Researcher: What surface of the target does this binder cover?

Modeller: The target is a DUF5625 family protein from the Pseudomonas syringae group, possibly just one domain of it. The binder, a nanobody, covers a patch of helix, strands and loops where tryptophans lie among charged and polar residues. All structures and changes in binding here are computed, and no measurement confirms them.

Researcher: The target sequence is: MINLTIEDDDSYAVQLDYPYVEGDSSGRKKIWVAAGGDVQKASGHWEATGAPFDIETIVLDAQSGVEIHHSSVAHPKLTSWGSGALRAEVSRLRLKEGNYKVLVRRIGSAGDLVGVKVNVSVVKAYHGK

The starting nanobody, numbered sequentially rather than by an antibody scheme, is: QVQLQESGGGLVQAGGSLRLSCAASGGTISEYTMAWFRQAPGKAREFAAGIDGILGITDYEDSVKGRFTISRDNAKNTMYLQMNSLKPEDTAVYYCAATRRVPLYGLNRQDLYSYWGKGTQVTVSS

Modelled complex:
Amino acid sequence: MINLTIEDDDSYAVQLDYPYVEGDSSGRKKIWVAAGGDVQKASGHWEATGAPFDIETIVLDAQSGVEIHHSSVAHPKLTSWGSGALRAEVSRLRLKEGNYKVLVRRIGSAGDLVGVKVNVSVVKAYHGK
Amino acid sequence: QVQLQESGGGLVQAGGSLRLSCAASGGTISEYTMAWFRQAPGKAREFAAGIDGILGITDYEDSVKGRFTISRDNAKNTMYLQMNSLKPEDTAVYYCAATRRVPLYGLNRQDLYSYWGKGTQVTVSS
């Protein structure tokens, strides 16, 4: 469970973070593979199988306890990386200024991710060009 | 925030060679997937070559395969594009680009890339 304070009305992403040691390309690659990260097949096509588990996300208003969001994603795929973590976005929602509790639950096996630390973070949703 | 600066462009005769450089600052290139795009006059910007940051896999647009080679020098924090057997149709502004996004469905999508250089002109005369 994460206590979350939102200061700006915006879209936010809930994500898993898989830490790696910066500069350890071999360790980073092992986690990438274990999380079912994107690879190029012999045909030239890219494919990602995703993590060996599902993720459920629940967001509550911290004061009232009212559930404001409930979602799940099967086999979450990696979406970004860098600064010491591989990341998988597992939910996206619009939040108004306020305080929330975020619950993220793994459903199923860790698979080859056994022994890999997994953190949860919430960030403003990416607004690319 | 990584900043990218291209260099090495210029005028070259058809059949000649150039090597473009993309120097990075404010970020380490081993933490990014990177690519070269090019834009010919009056045309949309198109993918030329890319290198995946995790796996190191390279990909090329069909018209440059066998003639262009993308590479990185992590010690110099610089990406290169070696362009051989240049043709007049290679004339374009060449941009380097970088992203921390996972390249779902390949390296060639322009909207994958978050950081862009200002471009360097390559002109190939017949």
């Amino acid at each position: 469970m994460i206590n979350l304070t939102i200061e700006d009305d915006d879209s936010y992403a809930v994500q898993l973070d898989y830490p790696y040691v910066e500069g350890d390309s071999s360790g980073r690659k092992k986690i990438w593979v274990a999380a079912g990260g994107d690879v190029q097949k012999a045909s030239g096509h890219w494919e990602a199988t995703g993590a060996p588990f599902d993720i459920e996300t629940i967001v509550l208003d911290a004061q009232s306890g009212v559930e404001i969001h409930h979602s799940s994603v099967a086999h979450p795929k990696l979406t970004s990386w860098g600064s010491g973590a591989l990341r998988a976005e597992v939910s996206r929602l619009r939040l108004k200024e306020g305080n929330y509790k975020v619950l993220v639950r793994r459903i199923g096996s860790a698979g080859d991710l056994v022994g890999v630390k997994v953190n949860v973070s919430v960030v403003k949703a990416y607004h690319g060009k | 925030q990584v900043q990218l600066q291209e260099s090495g462009g210029g005028l070259v005769q058809a059949g000649g060679s150039l090597r473009l450089s993309c120097a990075a600052s404010g970020g380490t290139i081993s933490e990014y997937t990177m690519a070269w795009f090019r834009q010919a006059p009056g045309k949309a910007r198109e993918f030329a070559a890319g290198i995946d940051g995790i796996l190191g896999i390279t990909d090329y647009e069909d018209s440059v395969k066998g003639r262009f080679t993308i590479s990185r020098d992590n010690a110099k924090n610089t990406m290169y594009l070696q362009m051989n057997s240049l043709k007049p149709e290679d004339t374009a502004v060449y941009y380097c680009a970088a992203t921390r996004r996972v390249p779902l469905y390949g390296l060639n999508r322009q909207d994958l890339y978050s950081y862009w250089g200002k471009g360097t002109q390559v002109t190939v005369s017949s």

What does the substitution V102A in the binder's CDR3 do?

Modeller: That candidate is predicted to bind better and becomes the best design so far. Val102 packs against the target's Trp32, Leu78, Thr79 and Ser80. Alanine touches only Thr79, but keeps the backbone hydrogen bond to it. Elsewhere, binder Leu55 reaches target Trp32, binder Asp59 hydrogen-bonds to target Gln40, and binder Arg100 packs against target Trp81. The smaller side chain may let the surrounding loops settle closer.

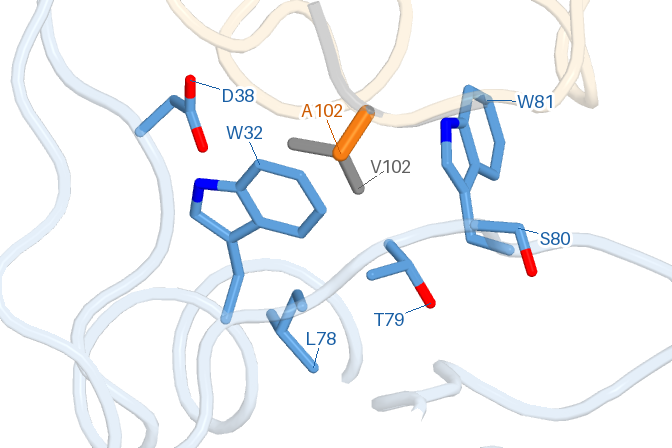
V102A beside target Trp32, Asp38 and Leu78 to Trp81, with the old side chain gray, the new one orange and target residues blue. Dashes in these pictures mark polar contacts in a single prediction; only those that persist from model to model count as bonds in the text.

Researcher: Staying in CDR3, what about R100L/L104D?

Modeller: It ranks far worse, with no reliable placement on the target. Arg100 lies against the target's Trp81 and Gly82, with a backbone hydrogen bond to Trp81. Leu104 touches target Lys77 and hydrogen-bonds through its backbone to target Asp38. An aspartate there might repel Asp38, but either substitution could be responsible.

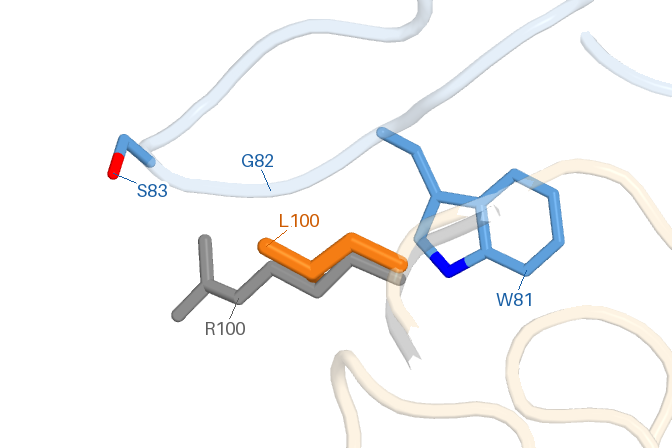
R100L with target Trp81, Gly82 and Ser83.

Researcher: And E31T, in CDR1?

Modeller: The modelled interaction gets much weaker, and no convincing complex forms. Glu31 makes a salt bridge with the target's Arg28 and a hydrogen bond to its Tyr20, though it also lies near the like-charged Glu22. Threonine is short and neutral, so losing the salt bridge is a likely cause.

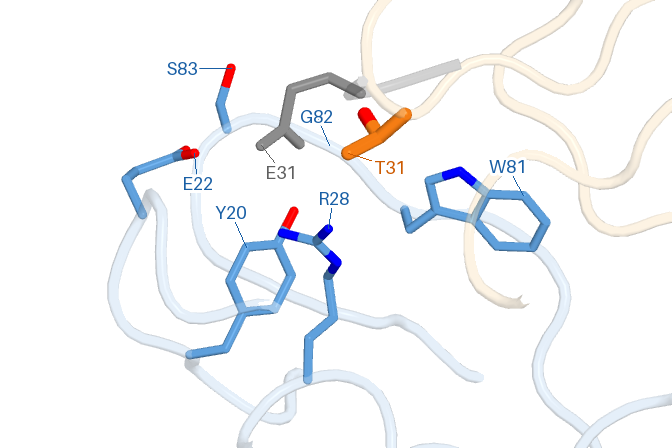
E31T among target Tyr20, Glu22, Arg28 and Trp81 to Ser83.

Researcher: How does I54L/R101K fare?

Modeller: It is predicted to bind far worse, and its position on the target is uncertain. Ile54, in CDR2, packs against the target's Arg28, Trp32 and Trp81, whereas Arg101, in CDR3, only grazes target Thr79 to Trp81. Leucine branches differently from isoleucine and may fit between the tryptophans less well, though the lysine's effect cannot be separated out.

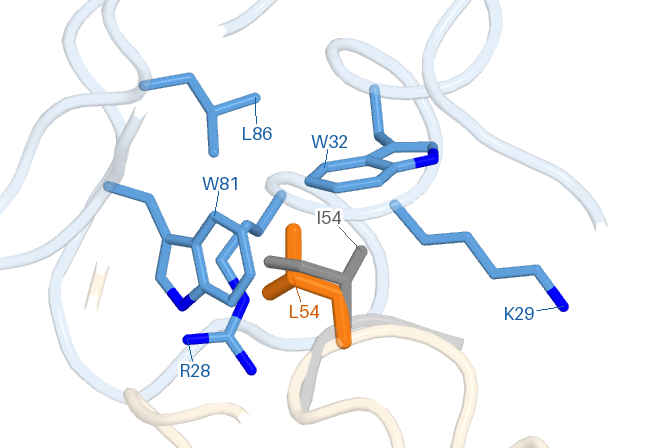
I54L with target Arg28, Lys29, Trp32, Trp81 and Leu86.

Researcher: What happens with D52N/I57E, both in CDR2?

Modeller: This candidate ranks far worse and has no dependable binding mode. Asp52 and Ile57 both rest on the target's Trp46, and Ile57 also meets its Gln40. One substitution removes a charge beside the aromatic ring, while the other puts a charge in place of a hydrophobic group. Either could disturb that packing.

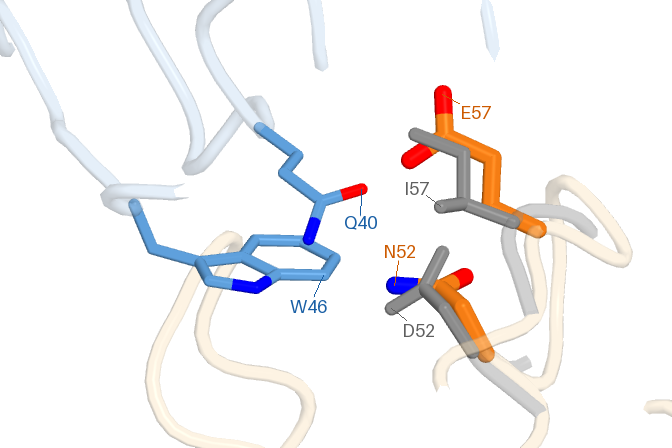
D52N/I57E near target Gln40 and Trp46, with the variant laid onto the earlier design's pose.

Researcher: And E31T/I57R?

Modeller: Predicted binding is far worse, with no trustworthy complex. Threonine again removes the charge that pairs with target Arg28, and a long, positive arginine replaces the isoleucine against target Gln40 and Trp46. Since E31T alone is enough for such a loss, this says little about arginine at 57.

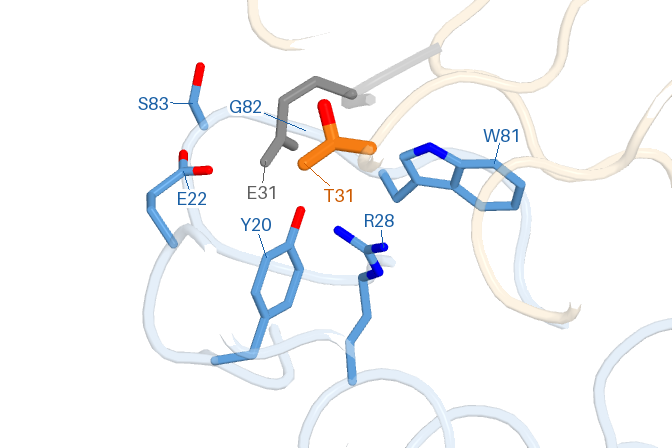
E31T with target Tyr20, Glu22, Arg28, Trp81, Gly82 and Ser83.

Researcher: What does R100Y/Y105W do in CDR3?

Modeller: The modelled interaction weakens greatly, leaving the binder's placement unresolved. Arg100 runs along the target's Trp81 and Gly82, while Tyr105 just brushes its Asp38 and Trp46. A rigid ring at 100 might disrupt the backbone pairing with Trp81, or the larger ring at 105 might crowd the interface.

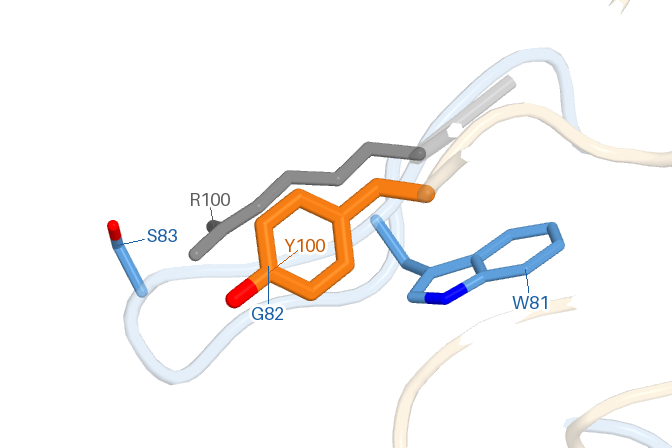
R100Y next to target Trp81, Gly82 and Ser83.

Researcher: How about L107A, further along that loop?

Modeller: It ranks far worse, and the binder finds no clear position. Leu107 packs against the target's Trp46. Alanine probably cannot reach the ring, which suggests that this hydrophobic contact helps anchor CDR3.

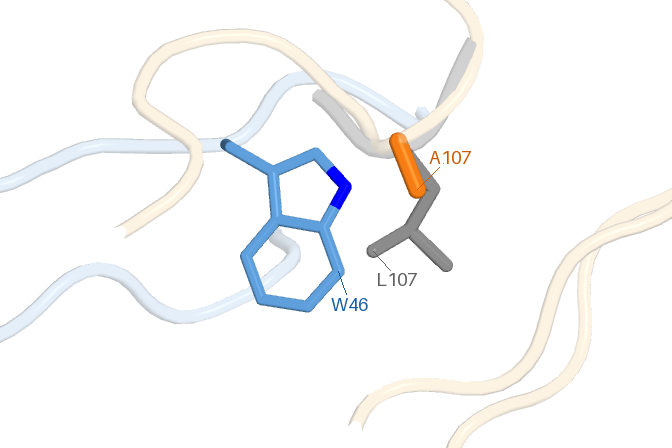
L107A beside target Trp46.

Researcher: What about A102V/P103L?

Modeller: That pair is predicted to bind far worse, without a credible arrangement on the target. Ala102 sits against target Thr79, and Pro103 against target Trp32, Asp38 and Trp46. The starting design docks with valine at 102, so suspicion falls on the bulkier, more flexible leucine at 103, although it is not tested alone.

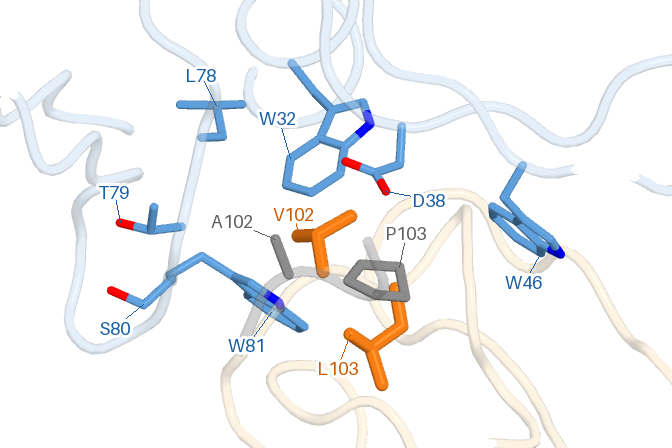
A102V/P103L among target Trp32, Asp38, Trp46 and Leu78 to Trp81, with the variant laid onto the earlier design's pose.

Researcher: What comes of T33I, in CDR1?

Modeller: The modelled interaction becomes much weaker, with no well-defined complex. Thr33 makes only glancing contact with the target's Trp81, so the contacts do not explain a loss this large.

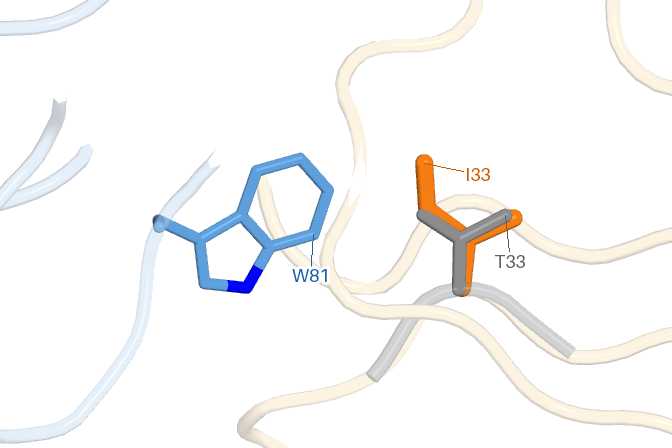
T33I near target Trp81.

Researcher: And E31R?

Modeller: It ranks far worse and cannot be placed with confidence. Arginine would remove the like-charge pairing with the target's Glu22, but it would also replace the salt bridge to its Arg28 with repulsion. Together with the threonine result, this suggests that position 31 needs a negative charge.

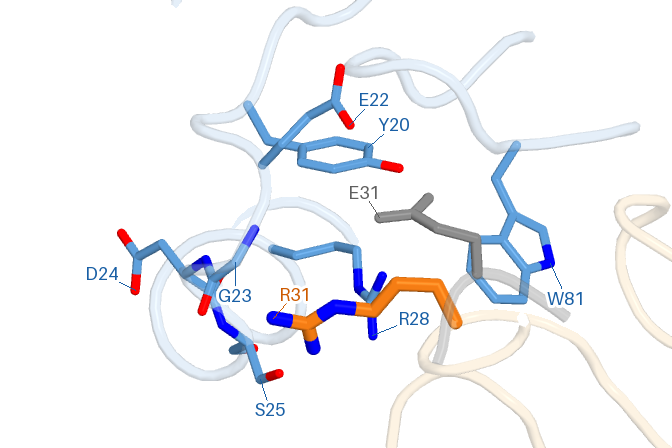
E31R among target Tyr20, Glu22 to Ser25, Arg28 and Trp81, with the variant laid onto the earlier design's pose.

Researcher: What does L104G do in CDR3?

Modeller: This candidate is predicted to bind better, so it joins V102A in the best design so far. Glycine gives up the leucine's contact with target Lys77 but keeps the backbone hydrogen bond to target Asp38. The backbone appears to be what matters here, and glycine may let the loop turn with less strain.

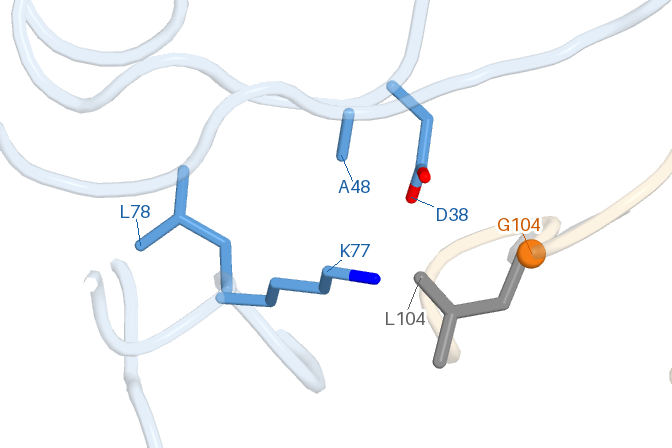
L104G with target Asp38, Ala48, Lys77 and Leu78.

Researcher: How does D52L fare in CDR2?

Modeller: It ranks far worse. Leucine keeps the aspartate's contact with target Trp46 and adds one with target Trp32, but its neighbours lose out. Binder Gly53 loses a backbone hydrogen bond to target Arg28, binder Leu55 leaves target Val39, and binder Ile57 leaves target Gln40. The new hydrophobic contact seems to come at the cost of displacing the loop.

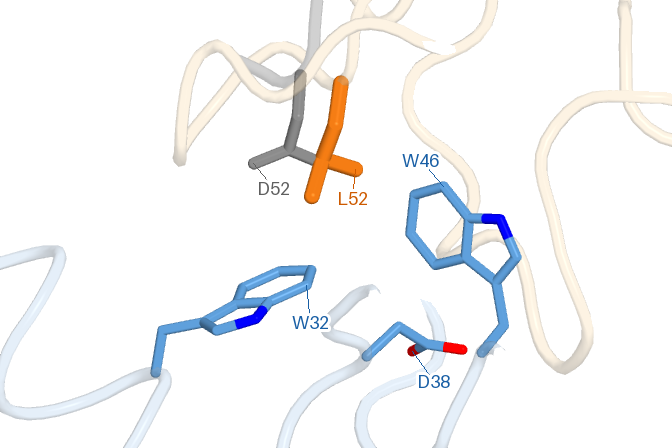
D52L with target Trp32, Asp38 and Trp46.

Researcher: What about P103A?

Modeller: Predicted binding is about the same, and proline stays. In the best design so far, Pro103 packs against the target's Asp38 and Trp46. Alanine trades that packing for a backbone hydrogen bond to Asp38, and the two effects may roughly cancel.

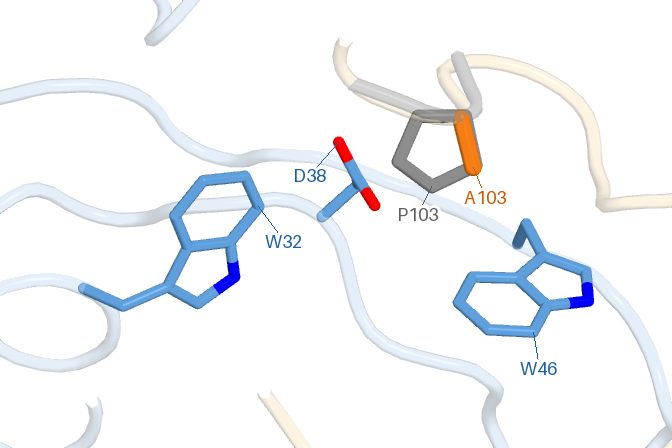
P103A beside target Trp32, Asp38 and Trp46.

Researcher: And E31D/I57T?

Modeller: The modelled interaction gets stronger, and both substitutions are kept. Asp31 retains the salt bridge to target Arg28 and a backbone hydrogen bond that Glu31 by now makes to target Trp81. It loses the hydrogen bond to target Tyr20, but no longer sits close to target Glu22. Thr57, branched like isoleucine, still packs against target Gln40 and Trp46. Reduced repulsion is a plausible explanation, but neither substitution can be credited alone.

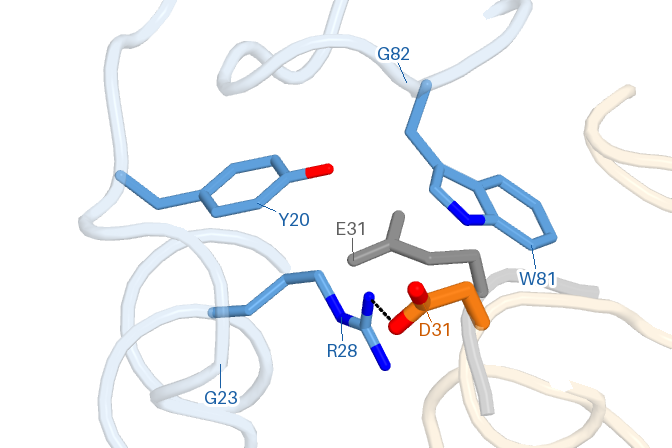
E31D with target Tyr20, Gly23, Arg28, Trp81 and Gly82.

Researcher: Which design is best overall?

Modeller: The one carrying E31D/I57T/V102A/L104G. It is predicted to bind far better than the start, with a confidently modelled interface.

Its sequence is: QVQLQESGGGLVQAGGSLRLSCAASGGTISDYTMAWFRQAPGKAREFAAGIDGILGTTDYEDSVKGRFTISRDNAKNTMYLQMNSLKPEDTAVYYCAATRRAPGYGLNRQDLYSYWGKGTQVTVSS

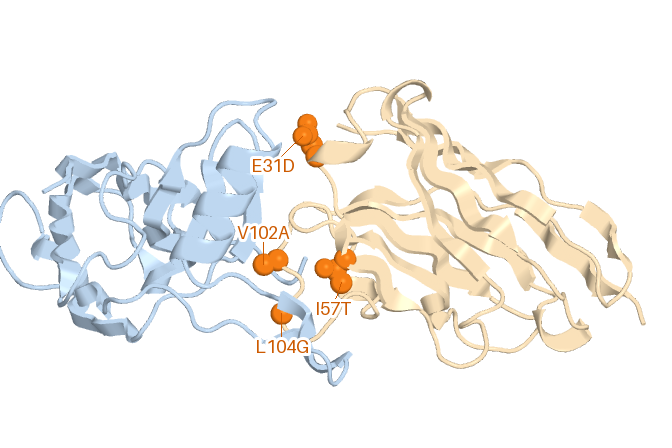
The whole final complex, with the target pale blue, the binder pale orange and the side chains that differ from the start as orange spheres.

Researcher: So what does this target want from a binder?

Modeller: The predictions favor an acidic residue at binder position 31, paired with target Arg28, and the best design uses the shorter aspartate. They favor hydrophobic cover for the target's tryptophans, with binder Ile54 against Trp32 and Trp81, Leu55 against Trp32, and Leu107 against Trp46. Binder Asp52 and a branched, uncharged residue at 57 also lie against Trp46.

In CDR3, binder positions 100, 102 and 104 make backbone hydrogen bonds to target Trp81, Thr79 and Asp38, respectively. The predictions favor small residues here, with alanine at 102, proline or alanine at 103 and glycine at 104. Arginine is the cautious choice at 100, although its replacements are only tested in pairs.

They argue against threonine or arginine at binder position 31, isoleucine at 33, leucine at 52 and alanine at 107. Extra contact at one position appears to be of little value if it pulls the neighbouring residues off the target.